Antibody substitutions against a bacterial four helix bundle protein

The target is a four helix bundle protein from bacteria, possibly one domain of a longer chain. Its site combines a helix near the C-terminus with the N-terminal segment.

Target sequence: MVTRFEDLVCWQEATSLAVEIYAVSRNGNFRQDFGFRDQLRRSAVSIASNIAEGKERETVPEFIRYLYIAKGSAGELKTQIIIAQQIGYVEQDCAKNLRQRVEKVSAMLGALIKTLKRK

Starting antibody Fv: VH: QVHLVQSGAEVKEPGSSVTVSCKASGGTFDDYVISWVRQAPGQGLEWMGGIIPEFGLETSAQRFQGRVTFTADESTTTVYMDLSSLRSDDTAVYYCARGEIDDDNIVNPLAVKGFDSWGQGTLVTVSS VL: EIVMTQSPATLSLSSGERATLSCRASRSVGTKLAWYQQKPGQAPRLLIYDASKLATGFSARFAGSGSGTEFTLTISSLQSEDSAIYYCQQLYHSPGLTFGQGTKVEIK

The two are predicted to dock like this:
Amino acid sequence: MVTRFEDLVCWQEATSLAVEIYAVSRNGNFRQDFGFRDQLRRSAVSIASNIAEGKERETVPEFIRYLYIAKGSAGELKTQIIIAQQIGYVEQDCAKNLRQRVEKVSAMLGALIKTLKRK
Amino acid sequence: QVHLVQSGAEVKEPGSSVTVSCKASGGTFDDYVISWVRQAPGQGLEWMGGIIPEFGLETSAQRFQGRVTFTADESTTTVYMDLSSLRSDDTAVYYCARGEIDDDNIVNPLAVKGFDSWGQGTLVTVSS
Amino acid sequence: EIVMTQSPATLSLSSGERATLSCRASRSVGTKLAWYQQKPGQAPRLLIYDASKLATGFSARFAGSGSGTEFTLTISSLQSEDSAIYYCQQLYHSPGLTFGQGTKVEIK
Repeated sequence: MVTRFEDLVCWQEATSLAVEIYAVSRNGNFRQDFGFRDQLRRSAVSIASNIAEGKERETVPEFIRYLYIAKGSAGELKTQIIIAQQIGYVEQDCAKNLRQRVEKVSAMLGALIKTLKRK
Repeated sequence: QVHLVQSGAEVKEPGSSVTVSCKASGGTFDDYVISWVRQAPGQGLEWMGGIIPEFGLETSAQRFQGRVTFTADESTTTVYMDLSSLRSDDTAVYYCARGEIDDDNIVNPLAVKGFDSWGQGTLVTVSS
Repeated sequence: EIVMTQSPATLSLSSGERATLSCRASRSVGTKLAWYQQKPGQAPRLLIYDASKLATGFSARFAGSGSGTEFTLTISSLQSEDSAIYYCQQLYHSPGLTFGQGTKVEIK
């Protein structure tokens, strides 16, 4: 059975999260702060993009390297969500939900990396 | 050999919540998934969800989303299932089960080769 | 959500007979299928994993086969202690780790 990056649960969740980040960052506060909005969206897309790029690479060590880059992008996104809440761009309950989603994707990446290292 | 020991039977009112614990003796949680499976009287097995305690990664079956939460305490090697908004059709025996992560499945991090250790089961009765 | 369908619902046989239990998946699960044995008042026991590998503590009378969507559990010479309900479970697809509804095996 050939596994494609679209089959990976972590990729599916990262993609869904990026879509939600675009929806959340369409509000009026984000429209006024183009630089921060662009940064937030770039970090979100980078998680899914690095998962896909890693899966398309030739070797398992390369795949692991890109999964760590994706995990780093998850750390950036989490930081930006925390900042967005503290500057009043995102209300507390929405920010909590987004943080939990980022943390879940990061945990999925960690679990996948560990599985690949055992091979 | 790991033994999974669950908390005792409970009788609950509709609309309330229940917490069932599952303690693993004789090992750690590293490389394992703990799942919860329930069985209503005279019925088959129903997978509810699971957790990878090492990573704090939990997932639930769609029909329980919003009502069930799984948590783990690695210091006591105990997993908890919290089920809220109980109704009479939640009356069942609730099992915890442990499986080793399947290294051949990179699609689903919660996949195991099989659940080779099971708790004794906890009867939860929701009165009508 | 993937559906696992077992047949027959009940299998009534004499001691020594060959029992054949079927499990069908609504989508391919490759070889990621397990079988469990459950006796009354007990938790399930893992019997077969990876479609065909026998779990520790079970007789070679039990054999699993199949891949993709069609799977079979056979008991080559049914013993009285084999009276139980048998469940299959898919262990591949992310929305759940789904069980079949069970096949009850009885000794006449």

Structures and outcomes here all come from computation, so experiments might show different effects on binding. Numbering is sequential along each chain. Antibody residues are marked HC (heavy chain) or LC (light chain), and unmarked residues are the target's.

At the start, HC Asp31 in CDR-H1 forms salt bridges with Lys114 and Arg118. In CDR-H2, HC Glu54 also pairs with Lys114, while HC Phe55 and HC Leu57 lie along the same helix. CDR-H3 reaches both parts of the site, and LC Tyr92 touches Met1. Each design is made from and compared with the reference, the best sequence so far.

1. Q: What does HC p.Ile106Tyr do in CDR-H3?

A: It ranks worse. Isoleucine nestles against Thr3, Leu8 and Leu112, whereas tyrosine meets Leu112 and Leu116. The larger ring seems less suited to linking the N-terminal segment with the helix.

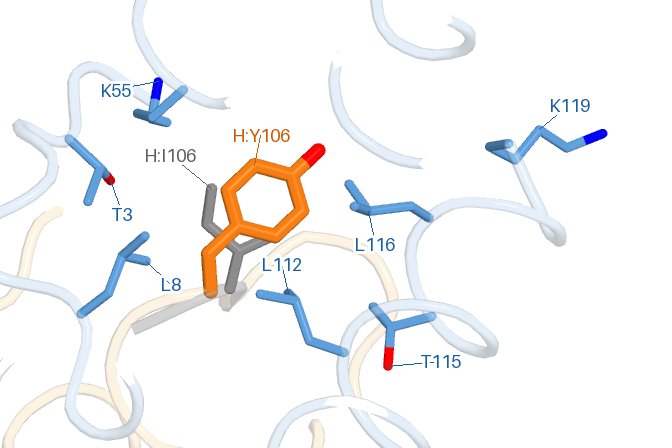
HC p.Ile106Tyr is shown with the old side chain gray, the new one orange, and target residues including Leu8, Leu112 and Leu116 blue. In every panel, a dashed line is a polar contact in that particular model; some don't hold up in repeat predictions, and the text doesn't count them.

2. Q: How do HC p.Val107Leu and HC p.Pro109Leu fare together in CDR-H3?

A: Predicted affinity falls. HC residue 107 keeps Asp7 and gains Val2 but loses its backbone hydrogen bond with Val9, and HC residue 109 shifts from Val9 to Met108. Other contacts with Lys104 and Thr3 disappear. The loop may be displaced, through either substitution or both.

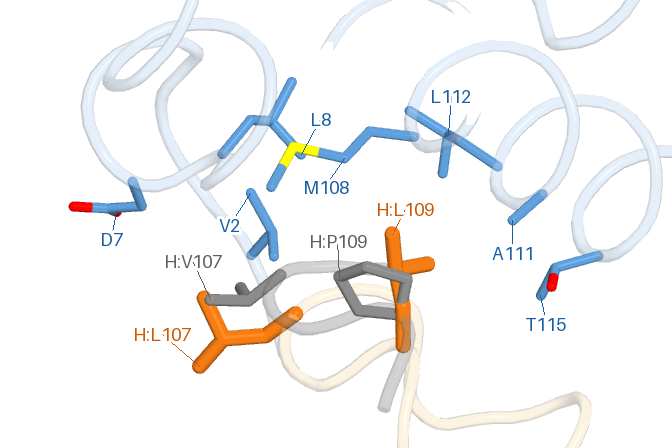
HC p.Val107Leu and HC p.Pro109Leu appear with target Val2, Asp7 and Met108.

3. Q: What follows from HC p.Ala111Leu, further along CDR-H3?

A: The design ranks better and becomes the reference. Neither side chain holds a steady target contact. However, HC Asn108 now meets Val9 and HC Pro109 meets the target's Ala111, while HC Glu58 loses its backbone hydrogen bond to Lys104. Leucine may act indirectly by shaping the loop.

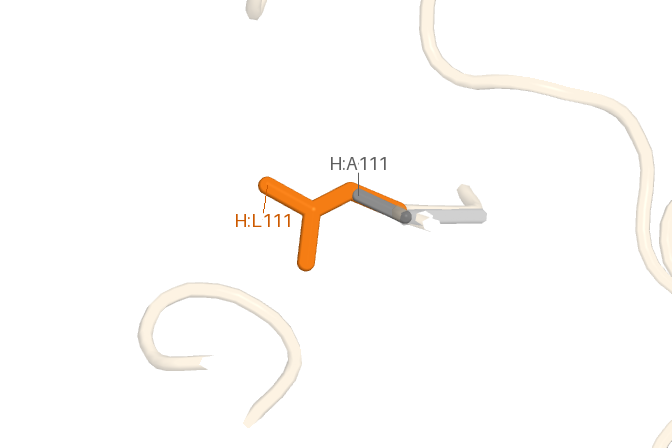
HC p.Ala111Leu has no target residue near enough to be drawn.

4. Q: Does lengthening a CDR-H3 acid through HC p.Asp103Glu matter?

A: The ranking is about level, so the reference stays. Both acids rest against Arg118 and form a salt bridge with it. HC Glu100 gains a bridge there too, which suggests that further charge pairing with this arginine adds little.

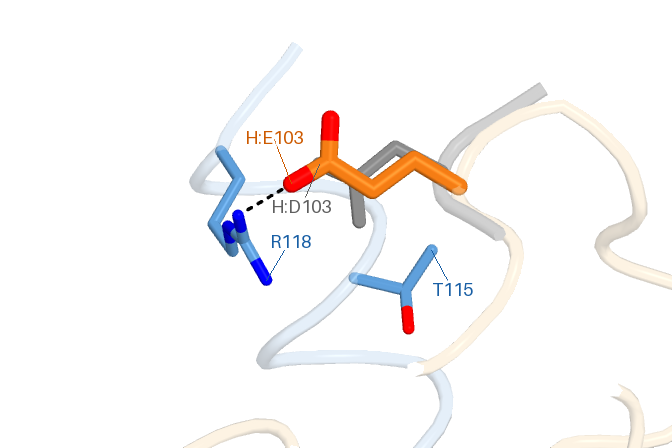
HC p.Asp103Glu is drawn beside target Thr115 and Arg118.

5. Q: What happens with HC p.Ile106Glu plus LC p.Tyr92Leu in CDR-L3?

A: The pair ranks worse. Glutamate keeps Thr3 and forms a salt bridge with Lys55, but gives up Leu8 and Leu112. The LC substitution removes a faint contact with Met1. Lost hydrophobic packing is a plausible cause, though the two effects are not separated.

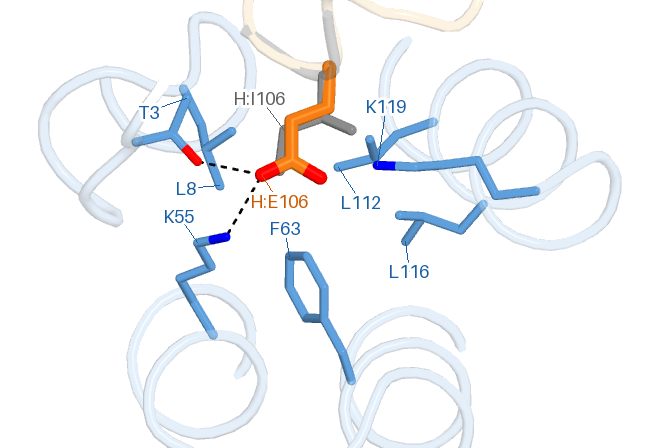
HC p.Ile106Glu appears with target Thr3, Leu8, Lys55 and Leu112.

6. Q: What is the effect of HC p.Asn108Leu in CDR-H3?

A: Predicted affinity falls sharply. Leucine touches Val9 as asparagine does, but HC Ile106 loses Thr3 and HC Val107 loses Asp7. The small polar amide may support a loop shape that places these neighbours against the target.

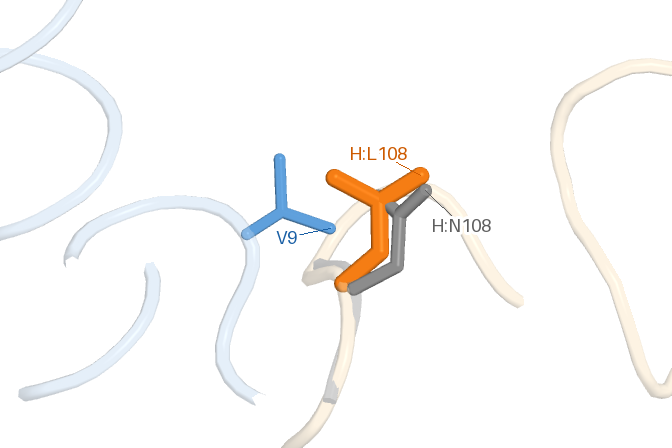
HC p.Asn108Leu is shown next to target Val9.

7. Q: How does HC p.Phe55Leu in CDR-H2 compare?

A: It ranks far worse. Phenylalanine covers Gly110, Ala111 and Lys114, while leucine reaches only Ala111. Glycine and alanine leave a shallow patch on the helix, which a broad, flat ring probably fills better than a branched chain.

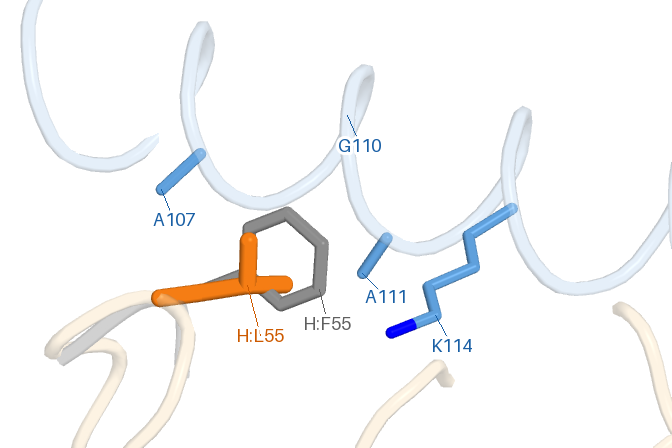
HC p.Phe55Leu is drawn with target Gly110, Ala111 and Lys114.

8. Q: What about HC p.Phe55His together with HC p.Ile101Tyr in CDR-H3?

A: There is a large fall in predicted affinity. Histidine retains Gly110 and Ala111 but misses Lys114. Tyrosine lies against Arg118, where isoleucine only grazes that residue and Thr115. The smaller, more polar histidine ring may cover the helix poorly, although tyrosine could also contribute.

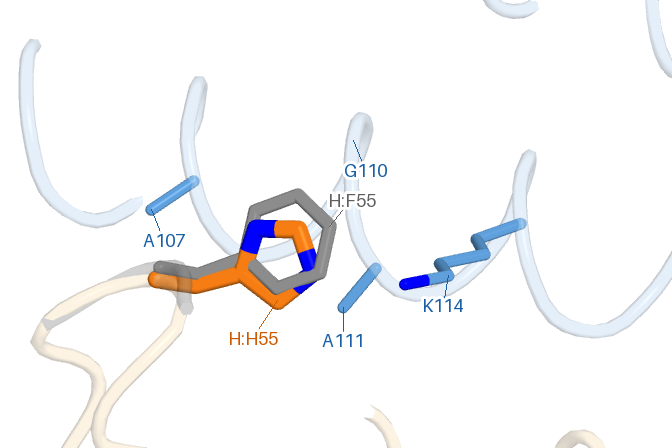
HC p.Phe55His appears beside target Gly110, Ala111 and Lys114.

9. Q: Where do HC p.Glu58Pro in CDR-H2 and HC p.Ile101Leu leave the design?

A: It ranks far worse. Both positions lose their light target contacts. HC Phe55 also loses Lys114, HC Leu57 loses Met108 and HC Ile106 loses Thr3, while CDR-H3 gains packing with Leu112 and Met108. Proline might distort CDR-H2, but its effect is not isolated.

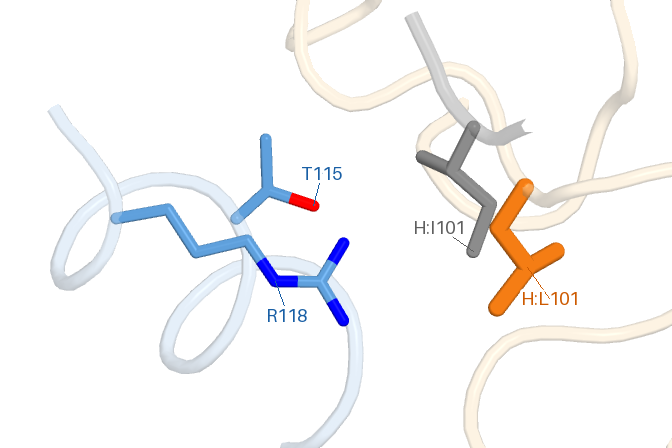
HC p.Ile101Leu is shown with target Thr115 and Arg118.

10. Q: What does removing a charge through HC p.Asp103Ala do?

A: Predicted affinity is essentially unchanged, and the reference stays. The packing and salt bridge with Arg118 give way to glancing contacts with Thr115 and Lys119. This bridge therefore appears dispensable, perhaps because HC Asp31 also pairs with the arginine.

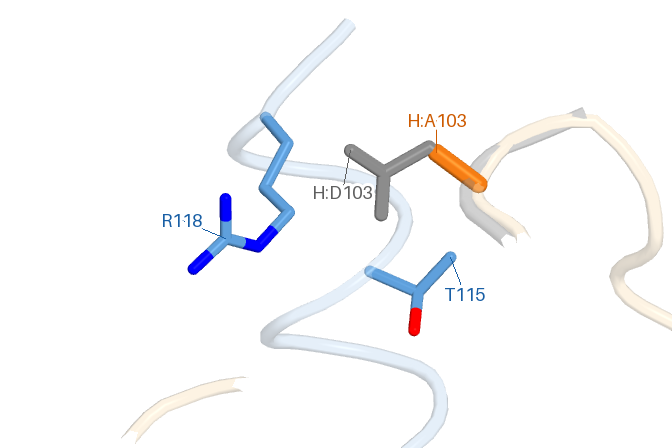
HC p.Asp103Ala is drawn near target Thr115 and Arg118.

11. Q: How does HC p.Phe55Gly combined with HC p.Asn108Asp perform?

A: This design ranks worse. Glycine gives up the ring's contacts and merely brushes Ala107, while aspartate still meets Val9. Losing the ring is a likely cost, but the contacts do not explain why the fall is milder than in design 7.

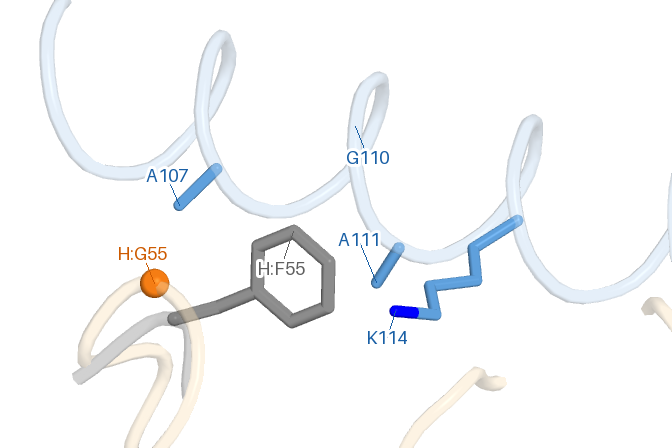
HC p.Phe55Gly appears with target Ala107, Gly110, Ala111 and Lys114.

12. Q: What comes of adding two CDR-H3 acids, HC p.Ile101Glu and HC p.Val107Asp?

A: The design ranks about the same and is not carried forward. Glutamate gains a hydrogen bond to Thr115 and a salt bridge with Arg118, and HC Asp103 adds a backbone hydrogen bond to Lys119. HC Asp107 keeps the Asp7 contact and Val9 backbone bond. Desolvating the acids, or repulsion from Asp7, may offset the gains.

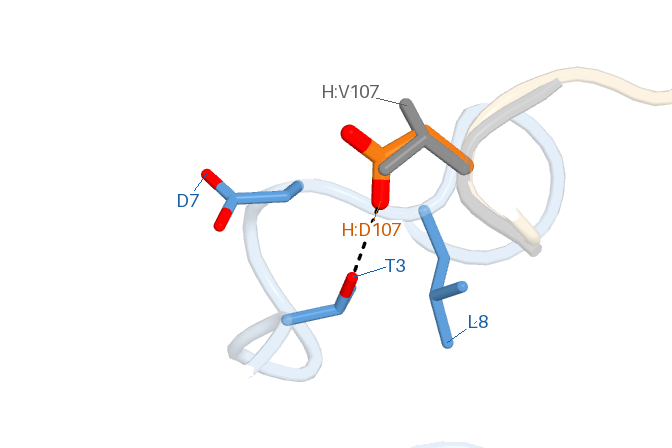
HC p.Val107Asp is shown beside target Thr3, Asp7 and Leu8.

13. Q: What is the result of HC p.Leu57Lys with HC p.Asn108Phe?

A: Predicted affinity falls steeply. In the reference, leucine lies against Lys104 and Met108, and asparagine against Val9. The variant cannot be placed reliably, so its contacts are unknown. Positive charge near Lys104 and extra bulk near Val9 are only possible explanations.

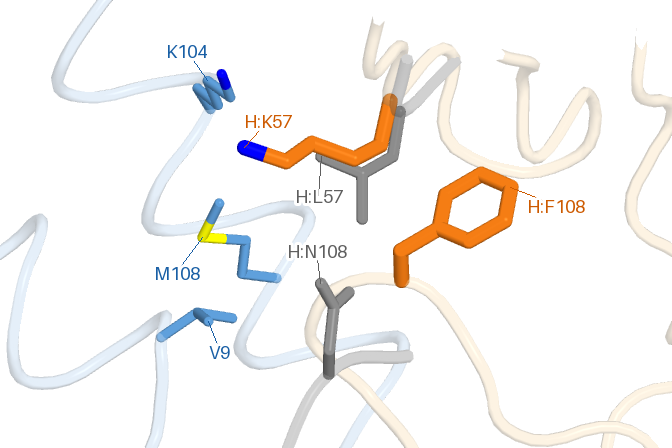
HC p.Leu57Lys and HC p.Asn108Phe are overlaid on the earlier design's pose, with target Val9, Lys104 and Met108.

14. Q: How do HC p.Ile101Pro and HC p.Val107Thr fare together?

A: Predicted affinity rises greatly, making this the new reference. Proline has no lasting target contact, and threonine preserves the Asp7 contact and Val9 backbone bond. HC Asn105 gains Met1, while HC Asp103 loses its Arg118 bridge and HC Ile106 loses Thr3. These contacts hardly explain the gain. Proline may stiffen the loop, and threonine offers valine's shape with a hydroxyl that may suit Asp7, but neither can be credited alone.

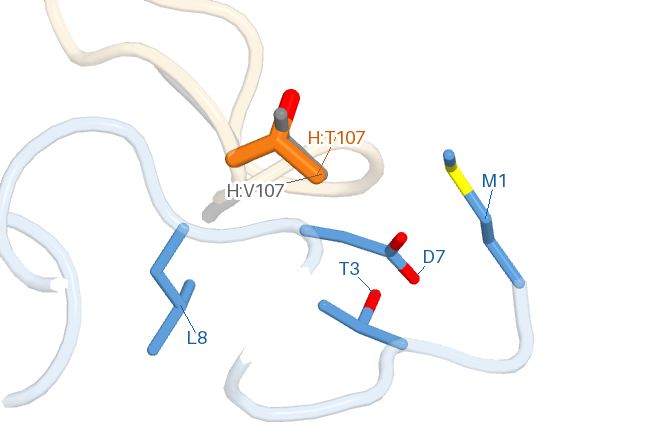
HC p.Val107Thr is drawn with target Met1, Thr3, Asp7 and Leu8.

15. Q: What do HC p.Glu54Gln and HC p.Leu57Gln do in CDR-H2?

A: Together they rank far worse. HC Gln54 has no charge to pair with Lys114 and only skims it. HC Gln57 keeps Met108 but loses Lys104 and Ala107. HC Asp31 also loses its Lys114 bridge. Both charge pairing and hydrophobic cover seem to suffer, in unknown proportions.

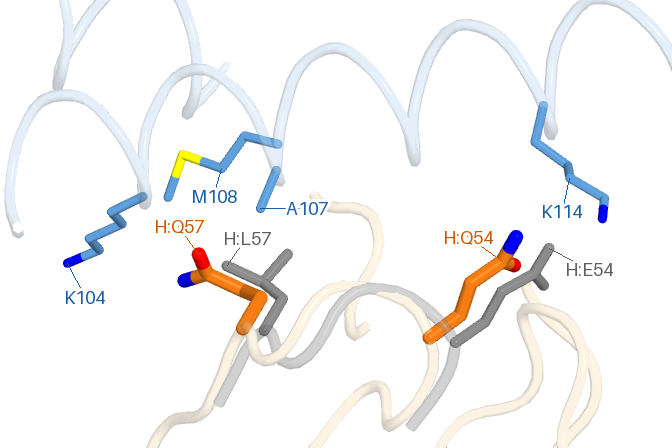
HC p.Glu54Gln and HC p.Leu57Gln appear with target Lys104, Ala107, Met108 and Lys114.

16. Q: What follows from HC p.Phe55Pro with HC p.Pro109Asn?

A: Predicted affinity falls a long way. HC Pro55 reaches only Ala107, and HC Glu54 trades its Lys114 salt bridge for a backbone hydrogen bond. HC Asn109 keeps Ala111 and adds Leu112, hydrogen bonding to its backbone, while HC Asp103 regains its Arg118 bridge. These gains may not repay the lost ring, though either substitution could be costly.

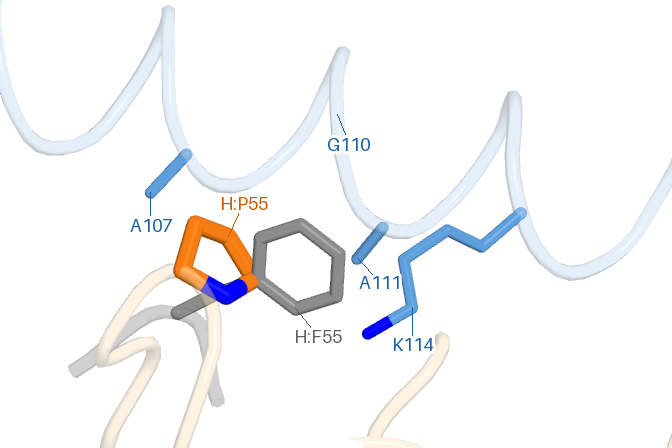
HC p.Phe55Pro is shown near target Ala107, Gly110, Ala111 and Lys114.

The best overall is design 14, carrying HC p.Ile101Pro, HC p.Val107Thr and HC p.Ala111Leu. It ranks far better than the start, and its interface is predicted with confidence.

Final sequence: VH: QVHLVQSGAEVKEPGSSVTVSCKASGGTFDDYVISWVRQAPGQGLEWMGGIIPEFGLETSAQRFQGRVTFTADESTTTVYMDLSSLRSDDTAVYYCARGEPDDDNITNPLLVKGFDSWGQGTLVTVSS VL: EIVMTQSPATLSLSSGERATLSCRASRSVGTKLAWYQQKPGQAPRLLIYDASKLATGFSARFAGSGSGTEFTLTISSLQSEDSAIYYCQQLYHSPGLTFGQGTKVEIK

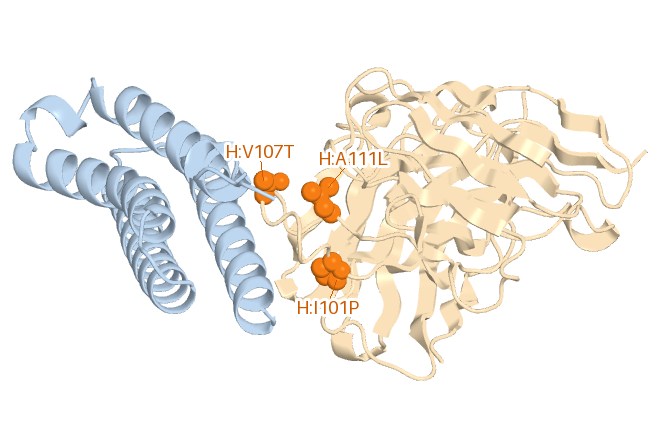
The whole final complex shows the target in pale blue, the binder in pale orange, and side chains that differ from the start as orange spheres.

Along the target's helix, the predictions favor an aromatic HC Phe55 over Gly110, Ala111 and Lys114, and a hydrophobic HC Leu57 against Lys104, Ala107 and Met108. Acidic HC Asp31 and HC Glu54 pair with Lys114, and the former also with Arg118, whereas the charge on HC Asp103 looks optional.

In CDR-H3, they favor an aliphatic HC Ile106 spanning Leu8 and Leu112, a compact HC Thr107 that keeps the backbone bond with Val9, a small polar HC Asn108, and HC Pro109 against Ala111. HC Leu111 appears to help without steady target contact, and HC Pro101 is supported only in combination with HC Thr107.

The predictions argue against replacing HC Phe55, putting a ring or charge in place of HC Ile106, or making HC Asn108 hydrophobic. Paired substitutions also caution against neutralizing HC Glu54, making HC Leu57 polar, or trading hydrophobic packing for extra polar contacts.